Fitting a nanobody to a helical surface of mixed chemistry

A surface that mixes nonpolar side chains with charged ones asks two things of a binder: it must cover the greasy groups, and it must leave the charges with either water or a partner. The helices of our target, a DUF2573 domain-containing protein from Bacillaceae, pose this problem. All structures and binding effects discussed here are computed, not measured.

Target sequence: MNDQFTEQFDGLIEKYTELLTGENDFELQEKVRYWALYSYIAKSMPALAKHWNATYPEAKQDMIKLIQEIKKLNDDYREQKEKA

Starting nanobody: EVQLVESGGGLVQPGGSLRLSCAASGFTFDQMNTIHWVRRAPGKGEELVARIWPNFDDTYYADSVKGRFTISADISKNTAYLQMNSLRVEDTAVYYCAREDLSDLSLYYGRSNIHWGQGTLVTVSS

In silico complex, binder last:
């Protein structure tokens, strides 16, 4: 993968993060990447996600916190209900 | 199509117990979703009673029900439960099961990621 692709894909994630949460902080963008990939794995291969959760209980807790953070930001952004 | 069917409501005396069931279809509990029990008493707003992340086996309870209610999920039956013990008159409400899809949080398309059951009535009275 070349640098141009990487930069362009990073732009997609930045915009996606902004559309979900109203924010585009770099650290938040990385959390959104983890959330999105984990969500896909859990849907397509639920046994793998369950095995990972059981194998790494601290990582499981970190994933829960990460998902809760993204969900709270999304909920708060929706509640602001900017209508213009 | 996502569907949630509650059952197990009824009339019970104070101090009694009931177990509510929420049978789900159109998704599986081992995916990225939370299952909620929400109640609405007559003339009151909605109260989140309990929530479970079956994928993580992680739970939350409202302070008003801690120690009395237990939420659980049976993934093989695709069913969630609310065990209600030491019931009080103030627990009287319609209890709703709800599912939130945590893999789809799109704000800009206006889609609800929450699916609701029709509710089951719990009446606690002498």
């Amino acid at each position: 993968m070349n640098d141009q692709f990487t930069e362009q894909f990073d732009g997609l994630i930045e915009k996606y993060t902004e559309l979900l949460t109203g924010e585009n902080d770099f650290e938040l963008q990385e959390k959104v990447r983890y959330w999105a990939l984990y969500s896909y794995i859990a849907k397509s291969m639920p046994a793998l996600a369950k095995h990972w959760n059981a194998t790494y209980p601290e990582a499981k807790q970190d994933m829960i916190k990460l998902i809760q953070e993204i969900k709270k930001l999304n909920d708060d952004y929706r509640e602001q209900k900017e209508k213009a | 199509e996502v569907q949630l069917v509650e059952s197990g409501g009824g009339l019970v005396q104070p101090g009694g117990s009931l177990r509510l069931s929420c049978a789900a279809s159109g998704f599986t509990f081992d995916q990225m979703n939370t299952i909620h029990w929400v109640r609405r008493a007559p003339g009151k707003g909605e109260e989140l009673v309990a929530r479970i992340w079956p994928n993580f086996d992680d739970t939350y309870y409202a302070d008003s029900v801690k120690g009395r209610f237990t939420i659980s999920a049976d993934i093989s039956k695709n069913t969630a439960y609310l065990q209600m013990n030491s019931l009080r008159v103030e627990d009287t409400a319609v209890y709703y099961c709800a599912r939130e899809d945590l893999s789809d949080l799109s704000l800009y398309y206006g889609r609800s990621n929450i699916h609701w059951g029709q509710g089951t009535l719990v009446t606690v009275s002498s």

Residues are numbered sequentially along each chain, not by an antibody scheme. At the start, the binder's CDR1 lies near target Tyr38 and Pro46, CDR2 covers target Ile64 and Ile67, and CDR3 reaches target Trp35, Lys71 and Arg78. Each mutant is compared with the parent sequence, meaning the best design so far.

One would expect the M32I mutant to bind more tightly than the parent sequence. In CDR1, methionine rests against target Tyr38, Ser39 and Ile67, while isoleucine trades Ile67 for Ala42. The stiffer, branched side chain may lose less freedom on binding. M32I is carried forward.

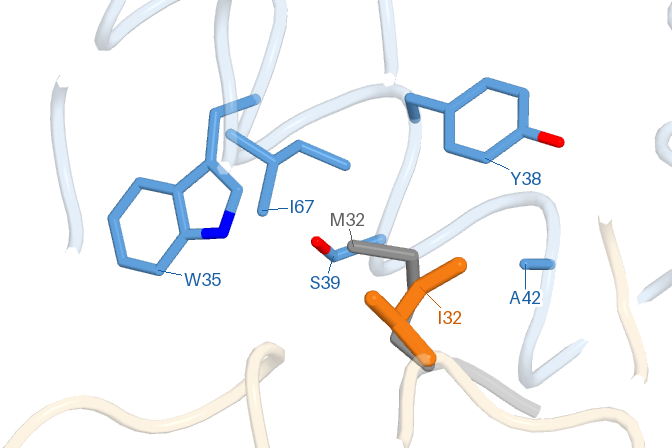
M32I, with the old side chain gray, the new one orange, and target Trp35, Tyr38, Ser39, Ala42 and Ile67 blue. Only one of the repeated predictions is pictured each time, with dashes for its possible hydrogen bonds; only those that persist from model to model count as bonds in the text.

D58T + L102R is predicted to make a far worse binder. In the parent, Asp58 of CDR2 touches target Ile64, and Leu102 of CDR3 lies against target Ile67 and Lys71. The mutant has no reliable bound structure. Arginine beside that lysine could be repelled, though either replacement may be responsible.

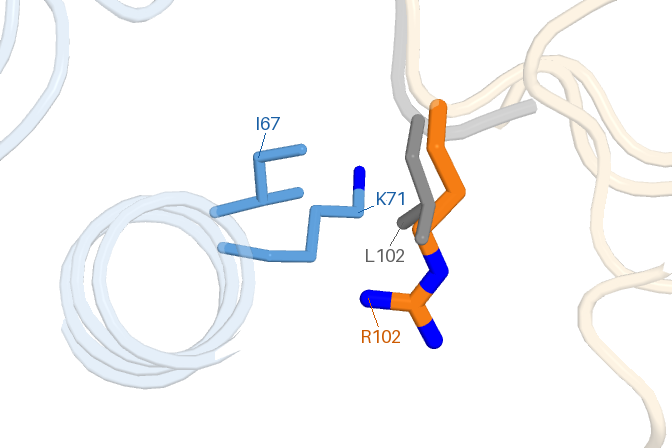
L102R with target Ile67 and Lys71.

The R111H mutant shows essentially unchanged predicted binding and is not kept. Arg111 in CDR3 makes a backbone hydrogen bond to target Arg78, whereas histidine has no lasting contact. New contacts elsewhere, including binder Leu107 against target Arg78, may compensate.

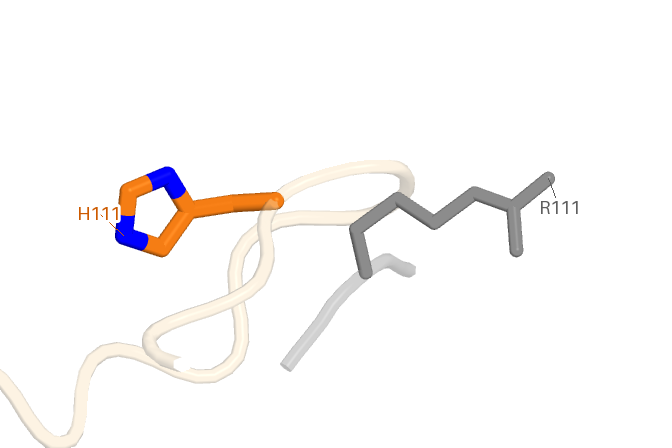
R111H, with the old binder laid onto the new pose and no target residue near enough to draw.

We would expect F56I to weaken binding. Phe56 in CDR2 nestles among target Tyr38, Asn53, Lys60, Met63, Ile64 and Ile67. The mutant cannot be placed with confidence, but a smaller, branched side chain probably fails to fill the space that suits a flat ring.

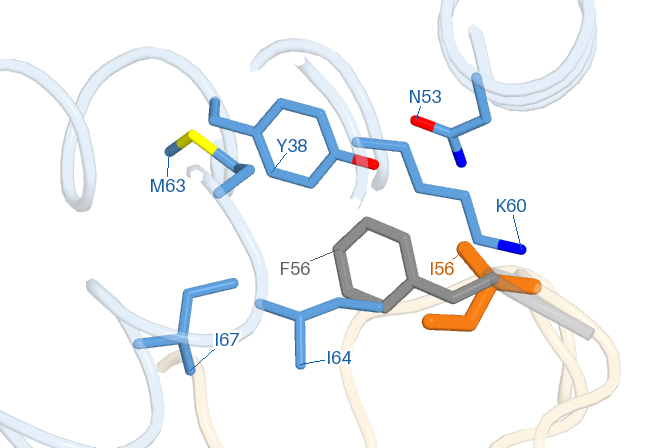
F56I with target Tyr38, Asn53, Lys60, Met63, Ile64 and Ile67.

D30F makes for about the same predicted binding, so Asp30 stays in CDR1. Both side chains lean on target Pro46, and binder Ile32 loses touch with target Ala42. Extra nonpolar surface here apparently buys little.

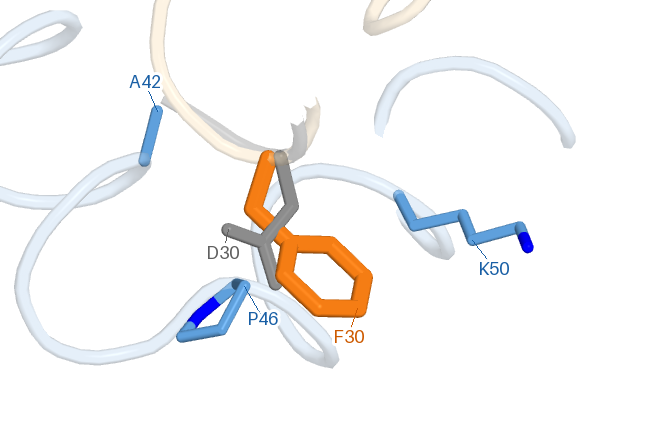
D30F with target Ala42, Pro46 and Lys50.

The L105S + S112R mutant shows reduced binding in the prediction. In the parent's CDR3, Leu105 sits against target Trp35 and Asn74, while Ser112 only grazes target Arg78. No dependable structure emerges for the mutant. Serine may leave the tryptophan uncovered, and the new arginine may be repelled by the target's.

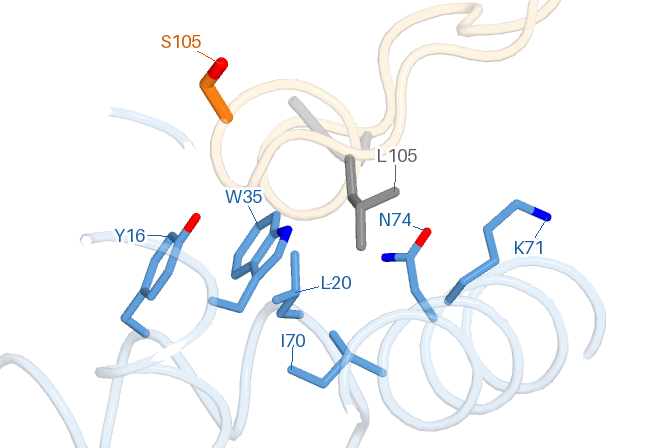
L105S laid onto the earlier design's pose, with target Tyr16, Leu20, Trp35, Ile70, Lys71 and Asn74.

One would expect F56L + L105D to bind more weakly than the parent sequence. It removes the ring lying by target Tyr38 and Met63 and puts a charge where leucine met target Trp35. Its binding geometry is uncertain, but lost packing and the cost of stripping water from a carboxylate are both plausible causes.

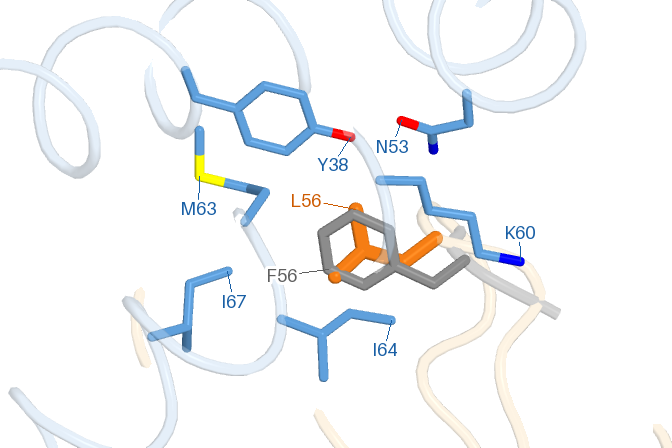
F56L with target Tyr38, Asn53, Lys60, Met63, Ile64 and Ile67.

S103I is computed to make a far worse binder. Ser103 in CDR3 only brushes target Trp35 and Ser39, and the mutant finds no convincing placement. A light contact need not mean spare room: isoleucine may crowd the helix or distort the loop.

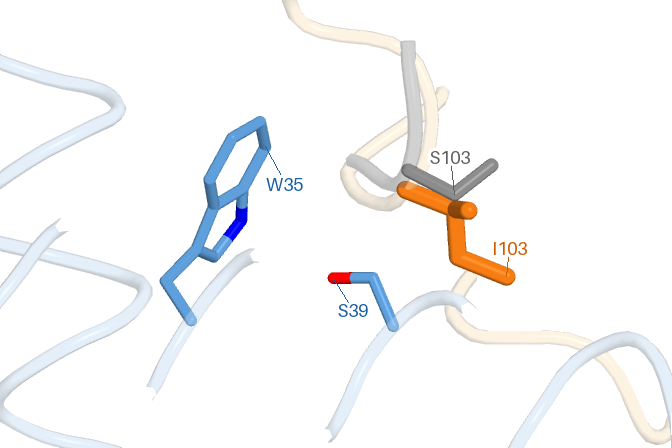
S103I with target Trp35 and Ser39.

The W53I + Y109P mutant shows improved predicted binding and becomes the parent sequence. Trp53 in CDR2 covers target Ile64, Ile67 and Gln68, whereas isoleucine scarcely reaches Gln68. In CDR3, Tyr109 only skims target Glu82, but proline settles against both Lys81 and Glu82. Proline may also stiffen the loop usefully, although the two replacements are not tested separately.

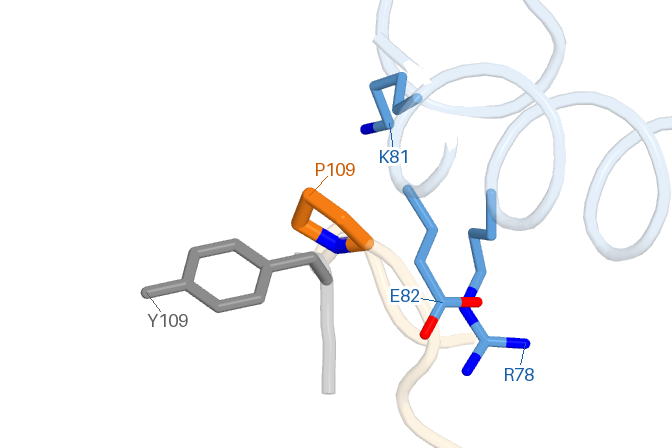
Y109P with target Arg78, Lys81 and Glu82.

We would expect D30S + L107E to bind more tightly, and both replacements are carried forward. Serine preserves the contact with target Pro46. In CDR3, glutamate gives up leucine's contact with target Leu20 but keeps Leu19 and the backbone hydrogen bond to Lys81. Its negative charge may suit that lysine, though no salt bridge is seen and the serine could also contribute.

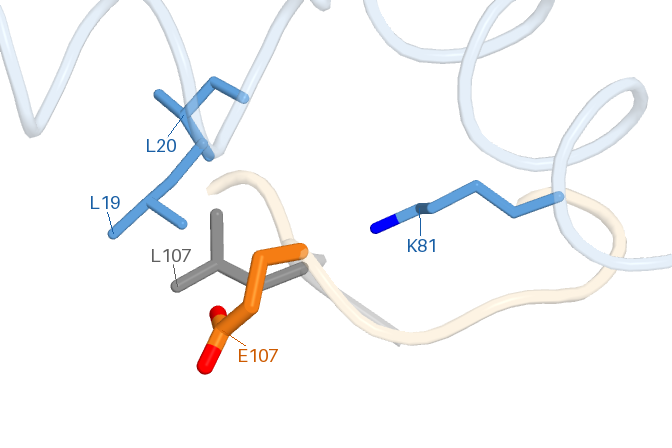
L107E with target Leu19, Leu20 and Lys81.

L105I + S112T makes for a worse binder by prediction. Isoleucine retains leucine's contacts with target Trp35, Ile70, Lys71 and Asn74 and adds Leu20. Ser112 now hydrogen-bonds to target Lys71 and Asp75, and threonine keeps only the first bond. Although new backbone bonds form, binder Glu100 loses its salt bridge to Lys71, and binder Leu102 its backbone bond to Trp35. Branching close to the backbone may shift the loop.

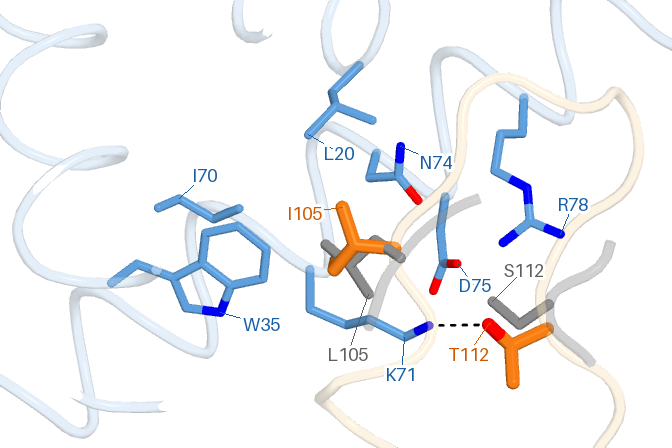
L105I + S112T with target Leu20, Trp35, Ile70, Lys71, Asn74, Asp75 and Arg78.

The N33F mutant shows about the same computed binding and is set aside. Neither side chain at this CDR1 position steadily touches the target, so the ring presumably has nothing to cover, even though a few contacts shift elsewhere.

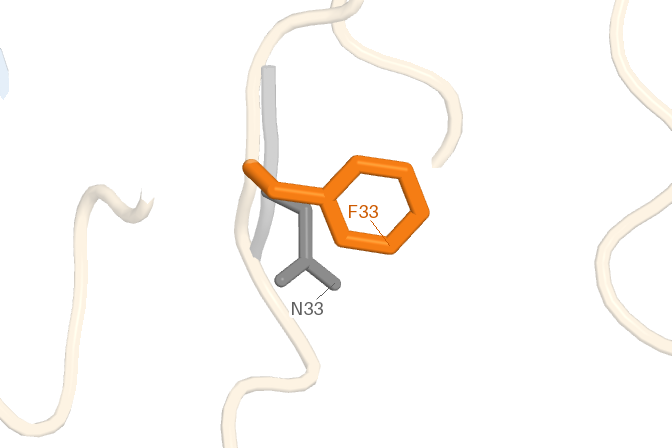
N33F, with no target residue near enough to draw.

One would expect S103L + S112K to bind more weakly. Leucine presses on target Trp35 and Ser39, which serine hardly met, while lysine touches target Asp75 without Ser112's hydrogen bonds. The binder again loses the Glu100 salt bridge and the Leu102 backbone bond, suggesting that added bulk displaces useful polar contacts.

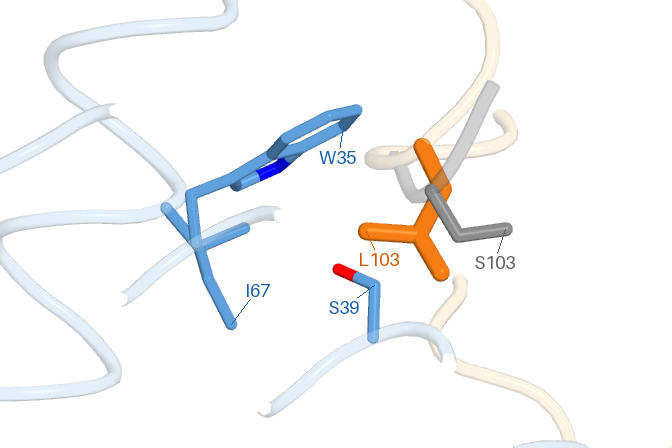
S103L with target Trp35, Ser39 and Ile67.

N55D is predicted to make a worse binder. In CDR2, both residues hydrogen-bond to target Tyr38 and, through the backbone, to target Asn53, so local contacts do not explain the result. The new charge may be costly to bury, and the binder's Glu100 salt bridge and Leu102 backbone bond disappear here too.

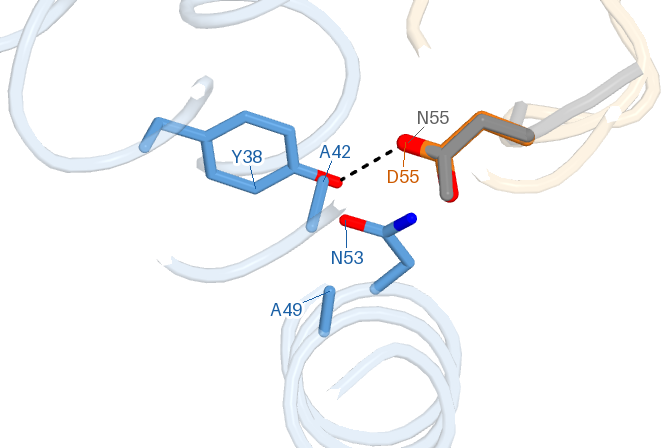
N55D with target Tyr38, Ala42, Ala49 and Asn53.

The S103L + S106F mutant shows greatly reduced predicted binding. Leucine rests on target Ser39, and phenylalanine reaches target Tyr16 and Leu20 but lacks Ser106's backbone bond to target Asn74. Binder Arg111 also loses its bond to target Arg78. Two larger side chains may push CDR3 out of position.

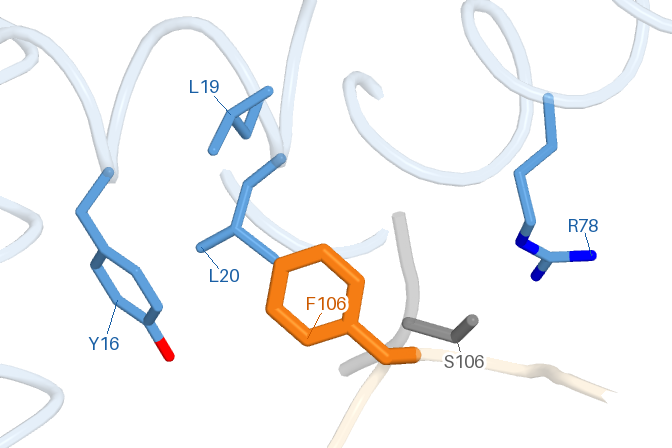
S106F with target Tyr16, Leu19, Leu20 and Arg78.

We would expect S106G to loosen binding. The backbone bond to target Asn74 survives, but the one between binder Gly110 and target Arg78 is lost. Glycine may make the loop too flexible to hold its shape.

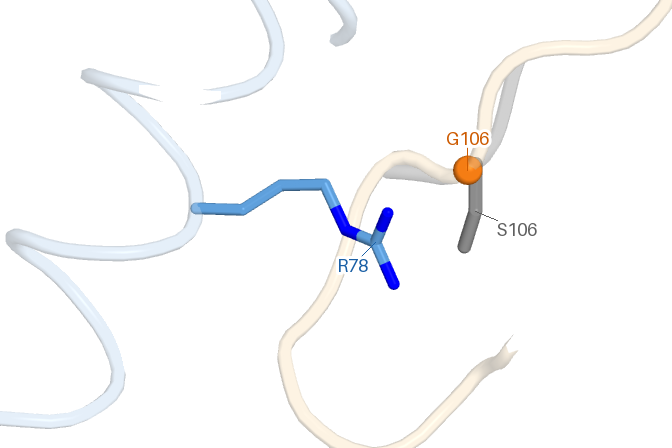
S106G with target Arg78.

L102Y + E107L makes for a worse binder in the model. Tyrosine keeps leucine's contacts with target Trp35, Ile67 and Lys71, and the restored Leu107 regains target Leu20. The contacts offer no explanation. Losing a negative charge near target Lys81 or accommodating a larger ring might be the cost.

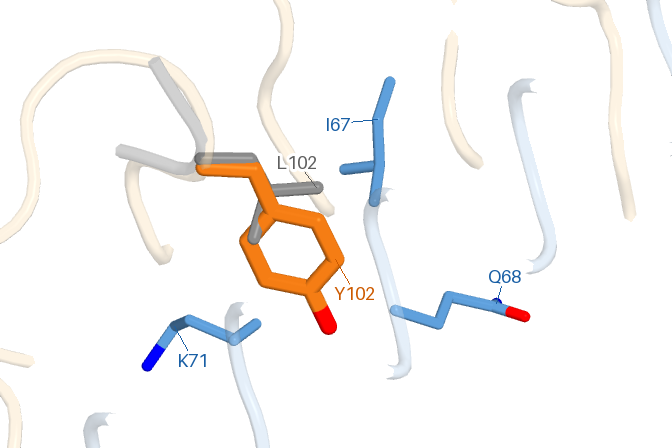
L102Y with target Ile67, Gln68 and Lys71.

The F56S + L105N mutant shows much weaker predicted binding. Small polar groups replace the ring beside target Tyr38 and Ile64 and the leucine beside target Trp35 and Ile70. No trustworthy complex results, probably because both nonpolar patches lose their partners.

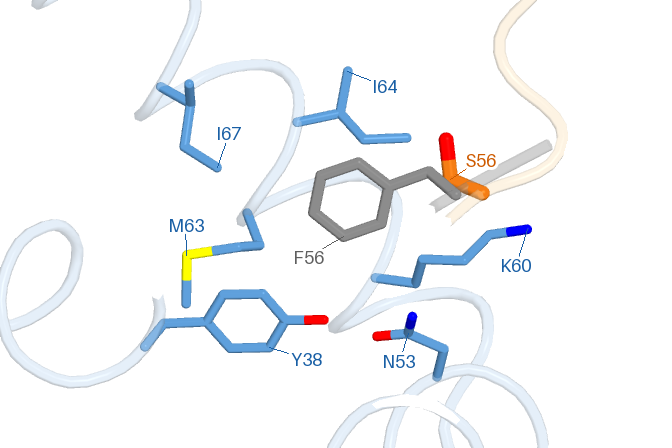
F56S laid onto the earlier design's pose, with target Tyr38, Asn53, Lys60, Met63, Ile64 and Ile67.

The best design overall carries D30S + M32I + W53I + L107E + Y109P. It is predicted to bind far better than the starting nanobody, with moderate confidence in the modelled interface.

Final sequence: EVQLVESGGGLVQPGGSLRLSCAASGFTFSQINTIHWVRRAPGKGEELVARIIPNFDDTYYADSVKGRFTISADISKNTAYLQMNSLRVEDTAVYYCAREDLSDLSEYPGRSNIHWGQGTLVTVSS

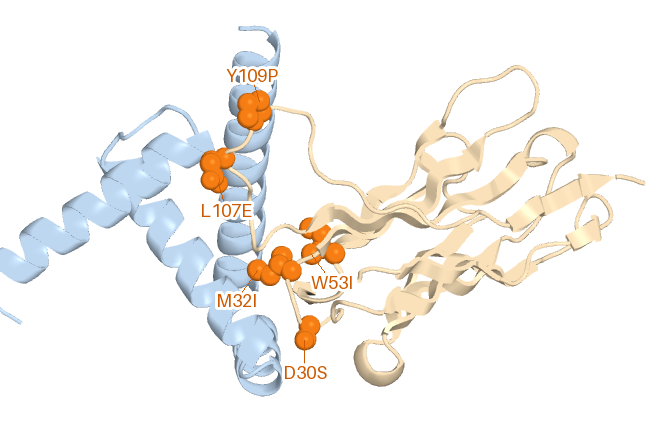
The final complex, with the target pale blue, the binder pale orange and side chains that differ from the start as orange spheres.

For this target, the predictions favor a binder with nonpolar anchors: an aromatic Phe56 among target Tyr38, Met63, Ile64 and Ile67, a compact Ile32 by target Tyr38, and probably leucines at 102 and 105, which are only ever replaced alongside another residue. Around these they favor a neutral Asn55 bonding to target Tyr38, Glu100 and Ser112 engaging target Lys71, and a CDR3 backbone that bonds to target Trp35, Asn74, Arg78 and Lys81. The binder's Pro109 and Glu107 appear to suit the region around Lys81, though each shares its credit with a second replacement.

The predictions disfavor giving up the ring at binder position 56, a negative charge at 55, bulk at 103 and glycine at 106. Paired replacements also caution against polar side chains at 105, arginine or tyrosine at 102, a ring at 106 and anything larger than serine at 112. Added nonpolar contact seems a poor trade wherever it disturbs the hydrogen bonds and salt bridge of CDR3.